# A minibinder against a Brachybacterium phospholipase A2 family protein

A tyrosine stands on one helix of the target, a phospholipase A2 family protein from Brachybacterium. Glycines and an isoleucine lie nearby, with charged side chains around the edges of the site.

Target sequence: MKRRTMISGGVTMMAALGVSSTANAEESFEAAKKRVDAAIAEYTYTTGVDGLSRVDVAAARDAGETEEILSALQTYNNYLDDAIVPEGIAPRASFPVYGNWCGPGHSGPGAPIDLLDRMCKNHDECYARKGYFDCGCDQGLLYIMKKDYAKLSTKAKAVSIGITAAISASMTVHGC

Starting binder, 70 residues: MSIAEKVASMSEDDLVYFLMSPGDDDDDEEELIRLIMERAKEDGDTDLWQFLAFQLKRSQKRKRKRRRRR

Folding the sequences together gives this model.
């Protein structure tokens, strides 16, 4: 009776290396915005007193949405919670969303950590000079985030889409 | 360096970031916008030109408000 020893090698390392060598095409701004806007519409479970919808991020997480989508949805809610204050009145408290400069009332100190944080810094300084909810400051932020989207990291891309959605809604509320 | 020299030496992308920097001289903001608009028109960049037209209108409105407070 001949015993043959079959070599069953570990293939675990080969599978990991194969995945890391695959080039990933980055999602366009328009495609990412469309996915996030759809998620906002799907998981809207509350309507604020301002008439602007808020997103149930817990329901989105329970439904199995990606961390990218969840980050954008949480960003959207955080920004909108300050969007209904009267023009020129500072938010009651700062809340950091990203880096040193992104978030309602979140204005440093420190250097911006990356390109998205620099966009937020410029926008915060624009508000400081021209007034909270200034239409030009908001339109400038939306323009820059769309134009330079491809230069953002994957994490920053998700946050930037959430900001885009929130600032767009805020501009409507403030009559831009 | 003059505003005209800055505009001549910078890419359009860099000029948009420069324009959105509120630490720059406010008295030069309208001149900066108009110079970049000329480049956008020459390049046929309608989206950039329309963005700048919005910005120019807002800049002029802010200038009128500051004059009224004096």
């Amino acid at each position: 009776m001949k015993r043959r020893t079959m070599i069953s090698g570990g293939v675990t390392m080969m599978a990991a290396l194969g995945v890391s060598s695959t080039a990933n095409a980055e999602e366009s701004f328009e495609a990412a915005k469309k996915r996030v806007d759809a998620a906002i519409a799907e998981y809207t479970y509350t309507t604020g007193v301002d008439g602007l919808s808020r997103v149930d991020v817990a329901a989105a997480r329970d439904a199995g949405e990606t961390e990218e989508i969840l980050s954008a949805l949480q960003t959207y809610n955080n920004y909108l919670d300050d969007a209904i204050v009267p023009e020129g009145i500072a938010p009651r408290a700062s809340f950091p969303v990203y880096g040193n400069w992104c978030g309602p009332g979140h204005s440093g100190p420190g250097a911006p950590i990356d390109l998205l944080d620099r966009m937020c810094k410029n926008h915060d300084e624009c508000y400081a000079r021209k007034g909270y909810f200034d239409c030009g400051c908001d339109q400038g932020l939306l323009y820059i985030m769309k134009k330079d989207y491809a230069k953002l990291s994957t994490k920053a891309k998700a946050v930037s889409i959430g900001i885009t959605a929130a600032i767009s809604a805020s501009m409507t509320v403030h009559g831009c | 360096m003059s505003i005209a020299e800055k505009v001549a030496s910078m890419s359009e992308d860099d000029l948009v970031y420069f324009l959105m920097s509120p630490g720059d001289d406010d008295d030069d903001e309208e001149e900066l916008i108009r110079l970049i608009m000329e480049r956008a028109k020459e390049d046929g960049d309608t989206d950039l030109w329309q963005f700048l037209a919005f910005q120019l209108k807002r800049s002029q409105k802010r200038k009128r408000k500051r004059r009224r407070r004096r």

The starting binder laid its second and fourth helices against this tyrosine, Y143, and its neighbors. Each mutant was made from the current lead, the best design so far, and compared with it. All structures and outcomes here were computed, and none came from an experiment.

## 1. F51T/Q55N

F51T/Q55N, in the binder's fourth helix, gave a poorer predicted binder. F51 had rested on target Q139, G140 and Y143, while Q55 hydrogen-bonded to Q139 and the backbone of G136. The mutant could not be placed reliably. Both replacements are smaller and may have fallen short of the target, but their effects could not be separated.

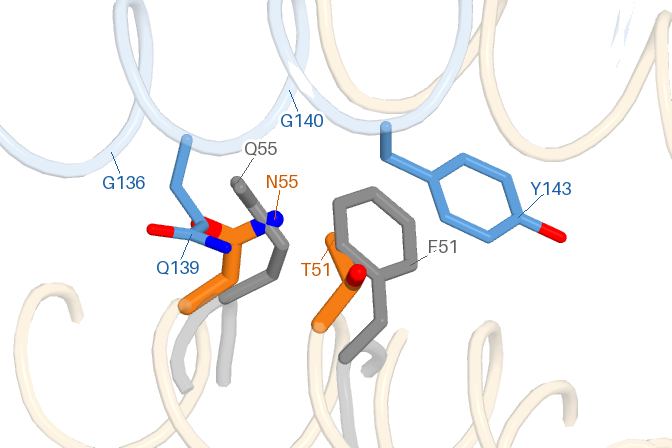
F51T/Q55N near target G136, Q139, G140 and Y143, with old side chains gray, new ones orange and target residues blue. Dashes in these pictures mark polar contacts in a single prediction; the text follows the consensus of the predictions, so the two can differ.

## 2. F51W

With F51W alone, the design was a poorer predicted binder, and its binding mode was uncertain. Glycine leaves room for a ring to lie close to a helix, and phenylalanine may have suited the space over target G140 better than the bulkier tryptophan.

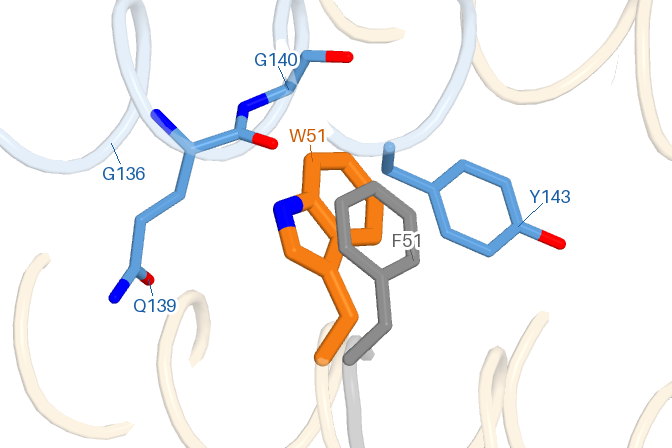
F51W beside target Q139, G140 and Y143.

## 3. D47E

D47E, in the fourth helix, produced a better predicted binder. Aspartate had only grazed target Y143, whereas glutamate lay against Y143 and K146 and formed a salt bridge with the lysine. The extra methylene probably brought the charge within reach. This mutant became the current lead.

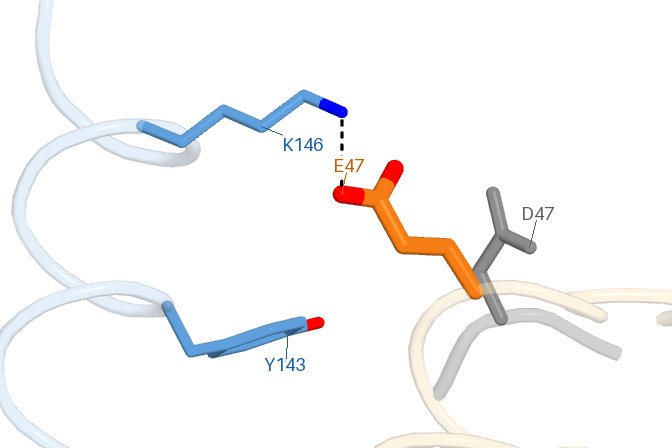
D47E with target Y143 and K146.

## 4. Q55M

The Q55M mutant was a far poorer predicted binder, for which no dependable pose emerged. Methionine is about as long as glutamine but lacks its amide, so the result suggested that the hydrogen bonds to target G136 and Q139 mattered.

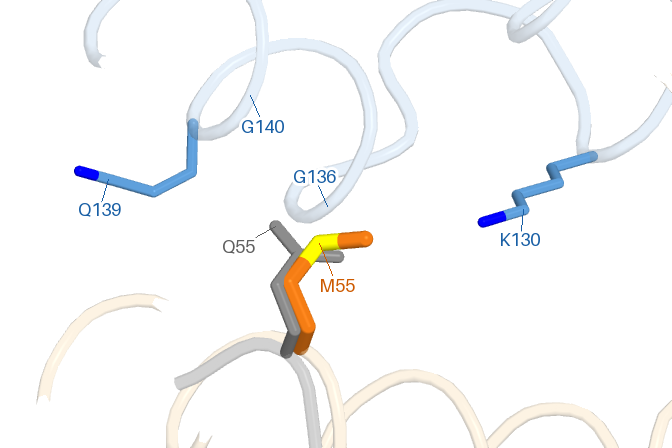
Q55M near target G136, Q139 and G140.

## 5. D13H/V16Y

Two mutations in the second helix, D13H/V16Y, made a much poorer predicted binder. D13 had touched target K147 and formed a salt bridge with K151, while histidine merely brushed D148. Y16 kept valine's contacts with target Y143 and I144 and hydrogen-bonded to the backbone of G140, which binder M20 no longer touched. Either the lost charge pair or crowding by tyrosine could have been responsible.

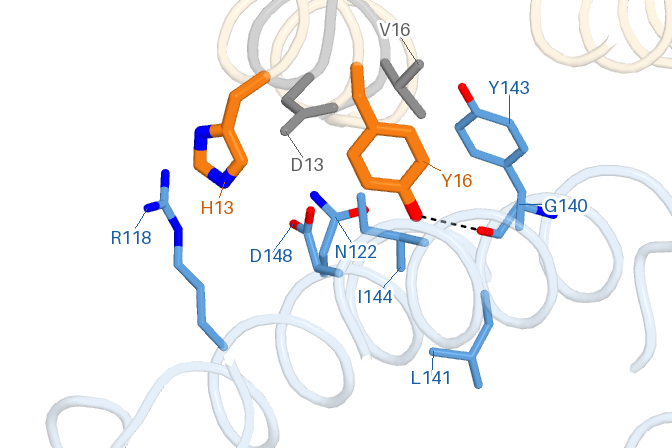
D13H/V16Y among target G140, Y143, I144 and D148.

## 6. V16M/F54Q

V16M/F54Q yielded a poorer predicted binder. Methionine covered target Y143 and I144 as valine had. In the fourth helix, F54 had leaned on target C135 and Q139; glutamine instead hydrogen-bonded to Q139, and binder Q55 lost its own bond to that residue. Trading a nonpolar contact for a competing amide may have been costly, though V16M could have contributed.

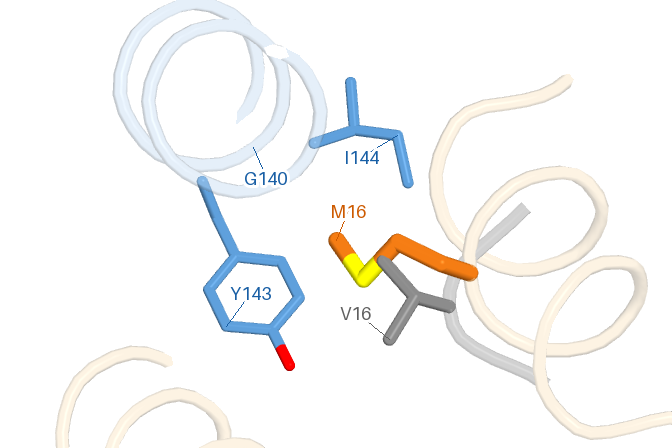
V16M beside target G140, Y143 and I144.

## 7. L48F/R58L

A better predicted binder came from L48F/R58L, both in the fourth helix. F48 took over leucine's contact with target Y143, offering ring against ring. L58 still touched target C135 but gave up arginine's contact with G136 and salt bridge to D134. Elsewhere, binder E12 gained a hydrogen bond to Y143 and a salt bridge to K147, while E47 drew away from Y143 and Y17 lost a hydrogen bond to target D148. Neither mutation could be credited alone, and both entered the current lead.

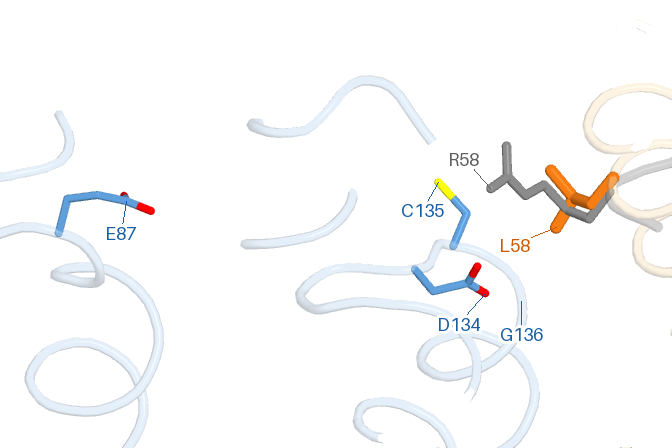
R58L near target D134, C135 and G136.

## 8. Y17R/F54Y

Y17R/F54Y was a far poorer predicted binder. Y17, in the second helix, had spread across target R118, N122 and I144, and F54 had met C135 and Q139. The mutant's position on the target was unresolved. Arginine may have been repelled by R118, or the added hydroxyl at 54 may have fitted badly.

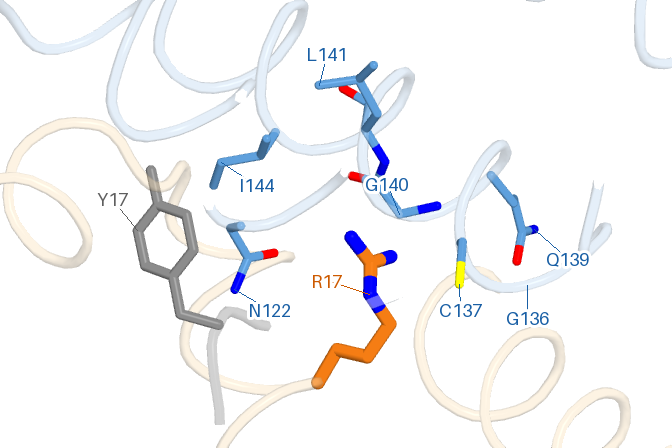
Y17R, laid onto the earlier design's pose, near target N122, G140 and I144.

## 9. Y17E/A53L

Pairing the mutations Y17E/A53L led to a much poorer predicted binder, again without a trustworthy pose. A53, in the fourth helix, had made no stable contact with the target. Losing the ring at 17 was therefore the likelier cause, although an indirect effect of leucine remained possible.

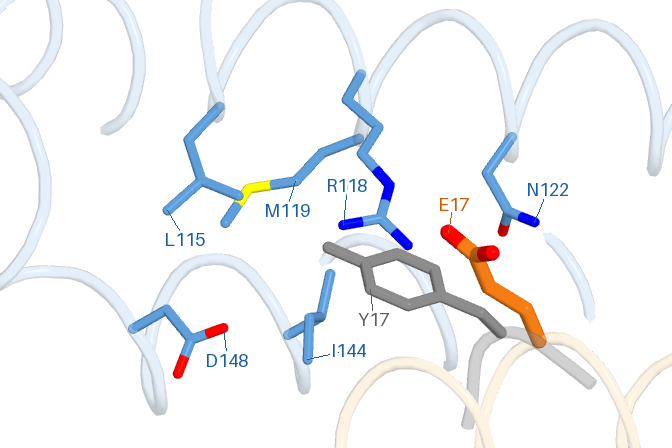
Y17E, laid onto the earlier design's pose, near target R118, M119, N122 and I144.

## 10. L58H/K65R

L58H/K65R, in the fourth helix, gave a better predicted binder. Histidine touched target C135 as leucine had, and position 65 had no lasting target contact before or after. Binder F54 newly reached target M171, which may have helped, but the contacts did not reveal which mutation mattered. Both were carried into the current lead.

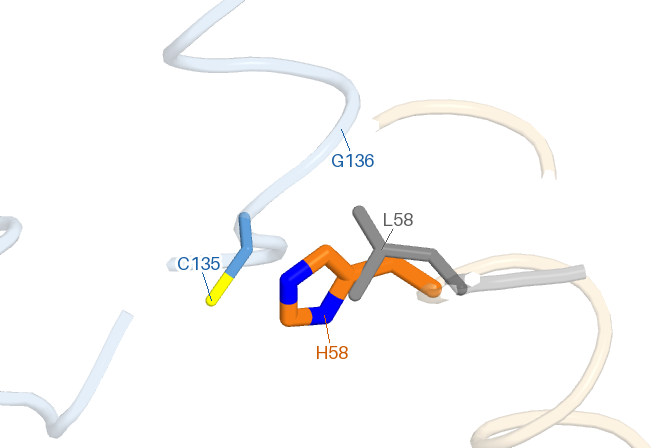
L58H next to target C135 and G136.

## 11. Y17E/G23A

With Y17E/G23A, the design became a far poorer predicted binder. E17 hydrogen-bonded to target N122 but lost tyrosine's contacts with R118 and I144. In the following loop, G23 had made a backbone hydrogen bond to target R129, which alanine hardly reached. Binder L19 also lost a backbone bond to target K130, and F54 left M171. Every replacement of Y17 had accompanied a large decline, suggesting that its broad ring mattered, though none was tested alone.

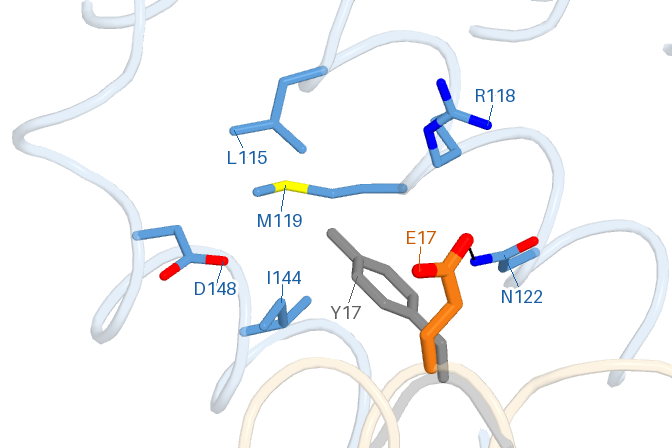
Y17E facing target R118, N122 and I144.

## 12. W49Y

W49Y left predicted binding essentially unchanged. Neither ring at this fourth-helix position engaged the target consistently. Binder M20 picked up target H123, and P22 shifted from target E125 to R129, with no evident consequence. The current lead kept W49.

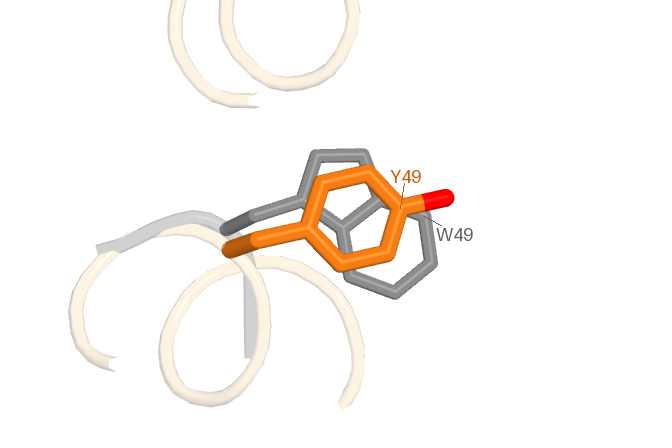
W49Y, with no target residue close enough to be drawn.

## 13. F54I/R62Y

The F54I/R62Y mutant was a much poorer predicted binder and could not be positioned with confidence. F54 had spanned target C135, Q139 and M171. R62, farther along the same helix, had formed a salt bridge with target D134 despite lying against the like-charged K130. The mutations removed both a ring and a charge, and either loss might explain the result.

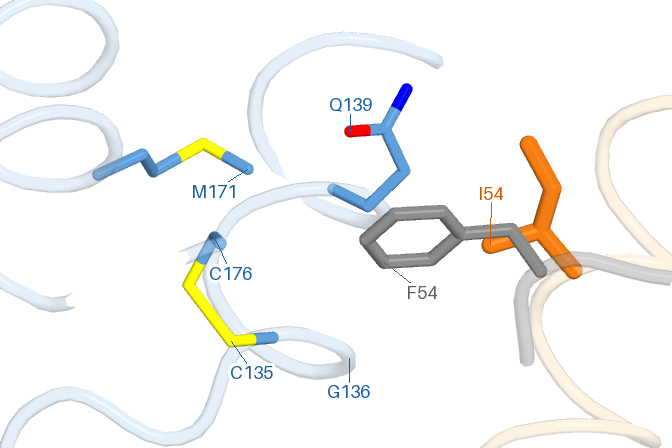
F54I near target C135, Q139 and M171.

## 14. E47F/H58Y

E47F/H58Y made a poorer predicted binder. Phenylalanine only skimmed target Y143, as E47 did by then, and tyrosine met target C135 like histidine. These nearly unchanged contacts did not account for the decline.

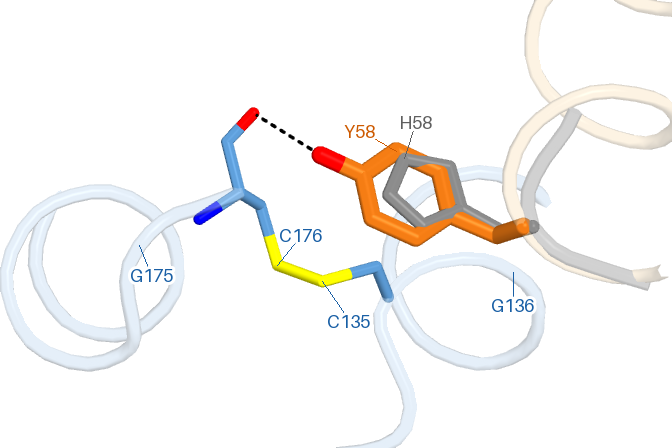
H58Y beside target C135 and G136.

## 15. R64A

After R64A, the design was neither a better nor a poorer predicted binder. Neither side chain at this fourth-helix position held a target contact, which probably explained the tolerance. The current lead retained arginine.

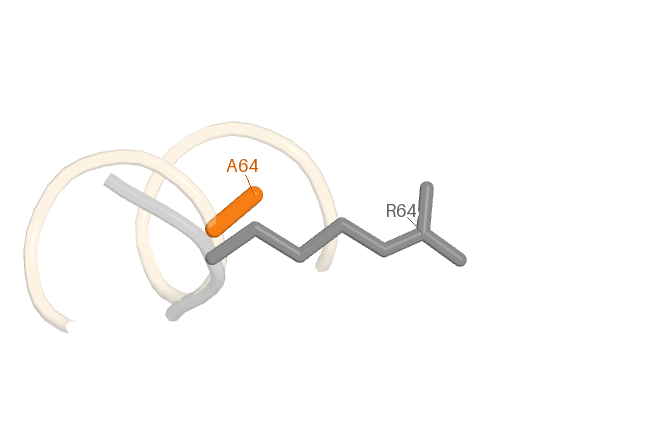
R64A, with no target residue near enough to appear.

## 16. I33V

I33V, in the third helix, resulted in a far poorer predicted binder and was not kept. Neither residue made steady contact with the target. Binder M20 gained target H123 and P22 lost target E125, but both shifts had been harmless with W49Y. The contacts thus offered no explanation, although the missing methyl group may have loosened the binder's own packing.

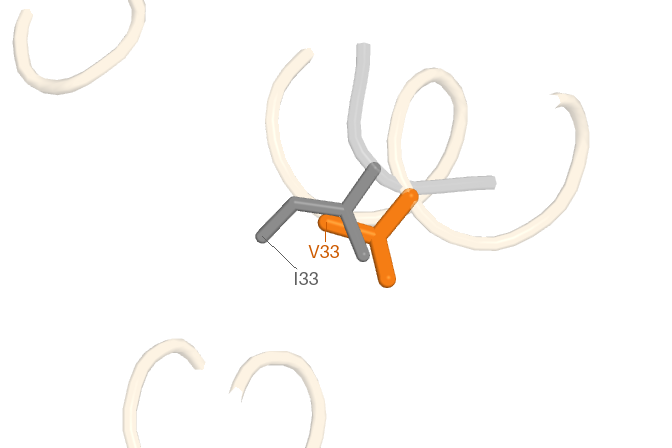
I33V, with no target residue within drawing range.

## What the target wants

The best design came from mutant 10 and differed from the start by D47E/L48F/R58H/K65R. It was a far better predicted binder, with a confidently modelled interface.

Final sequence: MSIAEKVASMSEDDLVYFLMSPGDDDDDEEELIRLIMERAKEDGDTEFWQFLAFQLKHSQKRKRRRRRRR

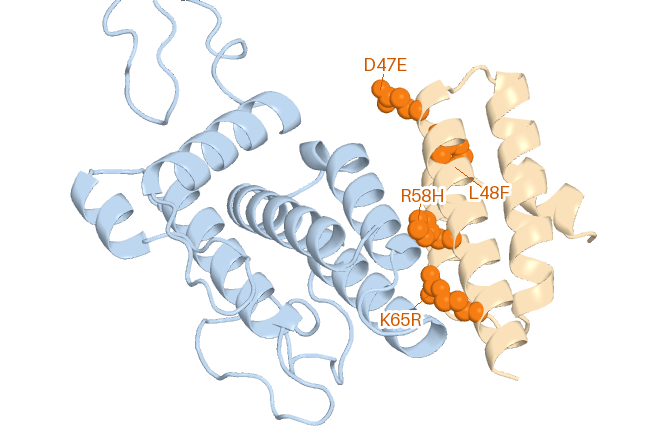
The final complex, with the target pale blue, the binder pale orange and the side chains that differ from the start as orange spheres.

The predictions favored a nonpolar center, with binder V16, M20, F48 and F51 covering target G140, Y143 and I144. They also favored tyrosine at 17 across target R118, N122 and I144, phenylalanine at 54 against C135, Q139 and M171, and glutamine at 55 bonding to G136 and Q139. At the rim, binder E12 and D13 paired with target K147 and K151, E29 with K130, and R62 with D134. Glutamate was preferred to aspartate at 47, though its salt bridge did not persist, and histidine at 58 lay on target C135.

The clearest things to avoid were tryptophan at 51, methionine at 55 and valine at 33. Replacing D13, Y17, F54 or R62 was also disfavored, on evidence from double mutants only.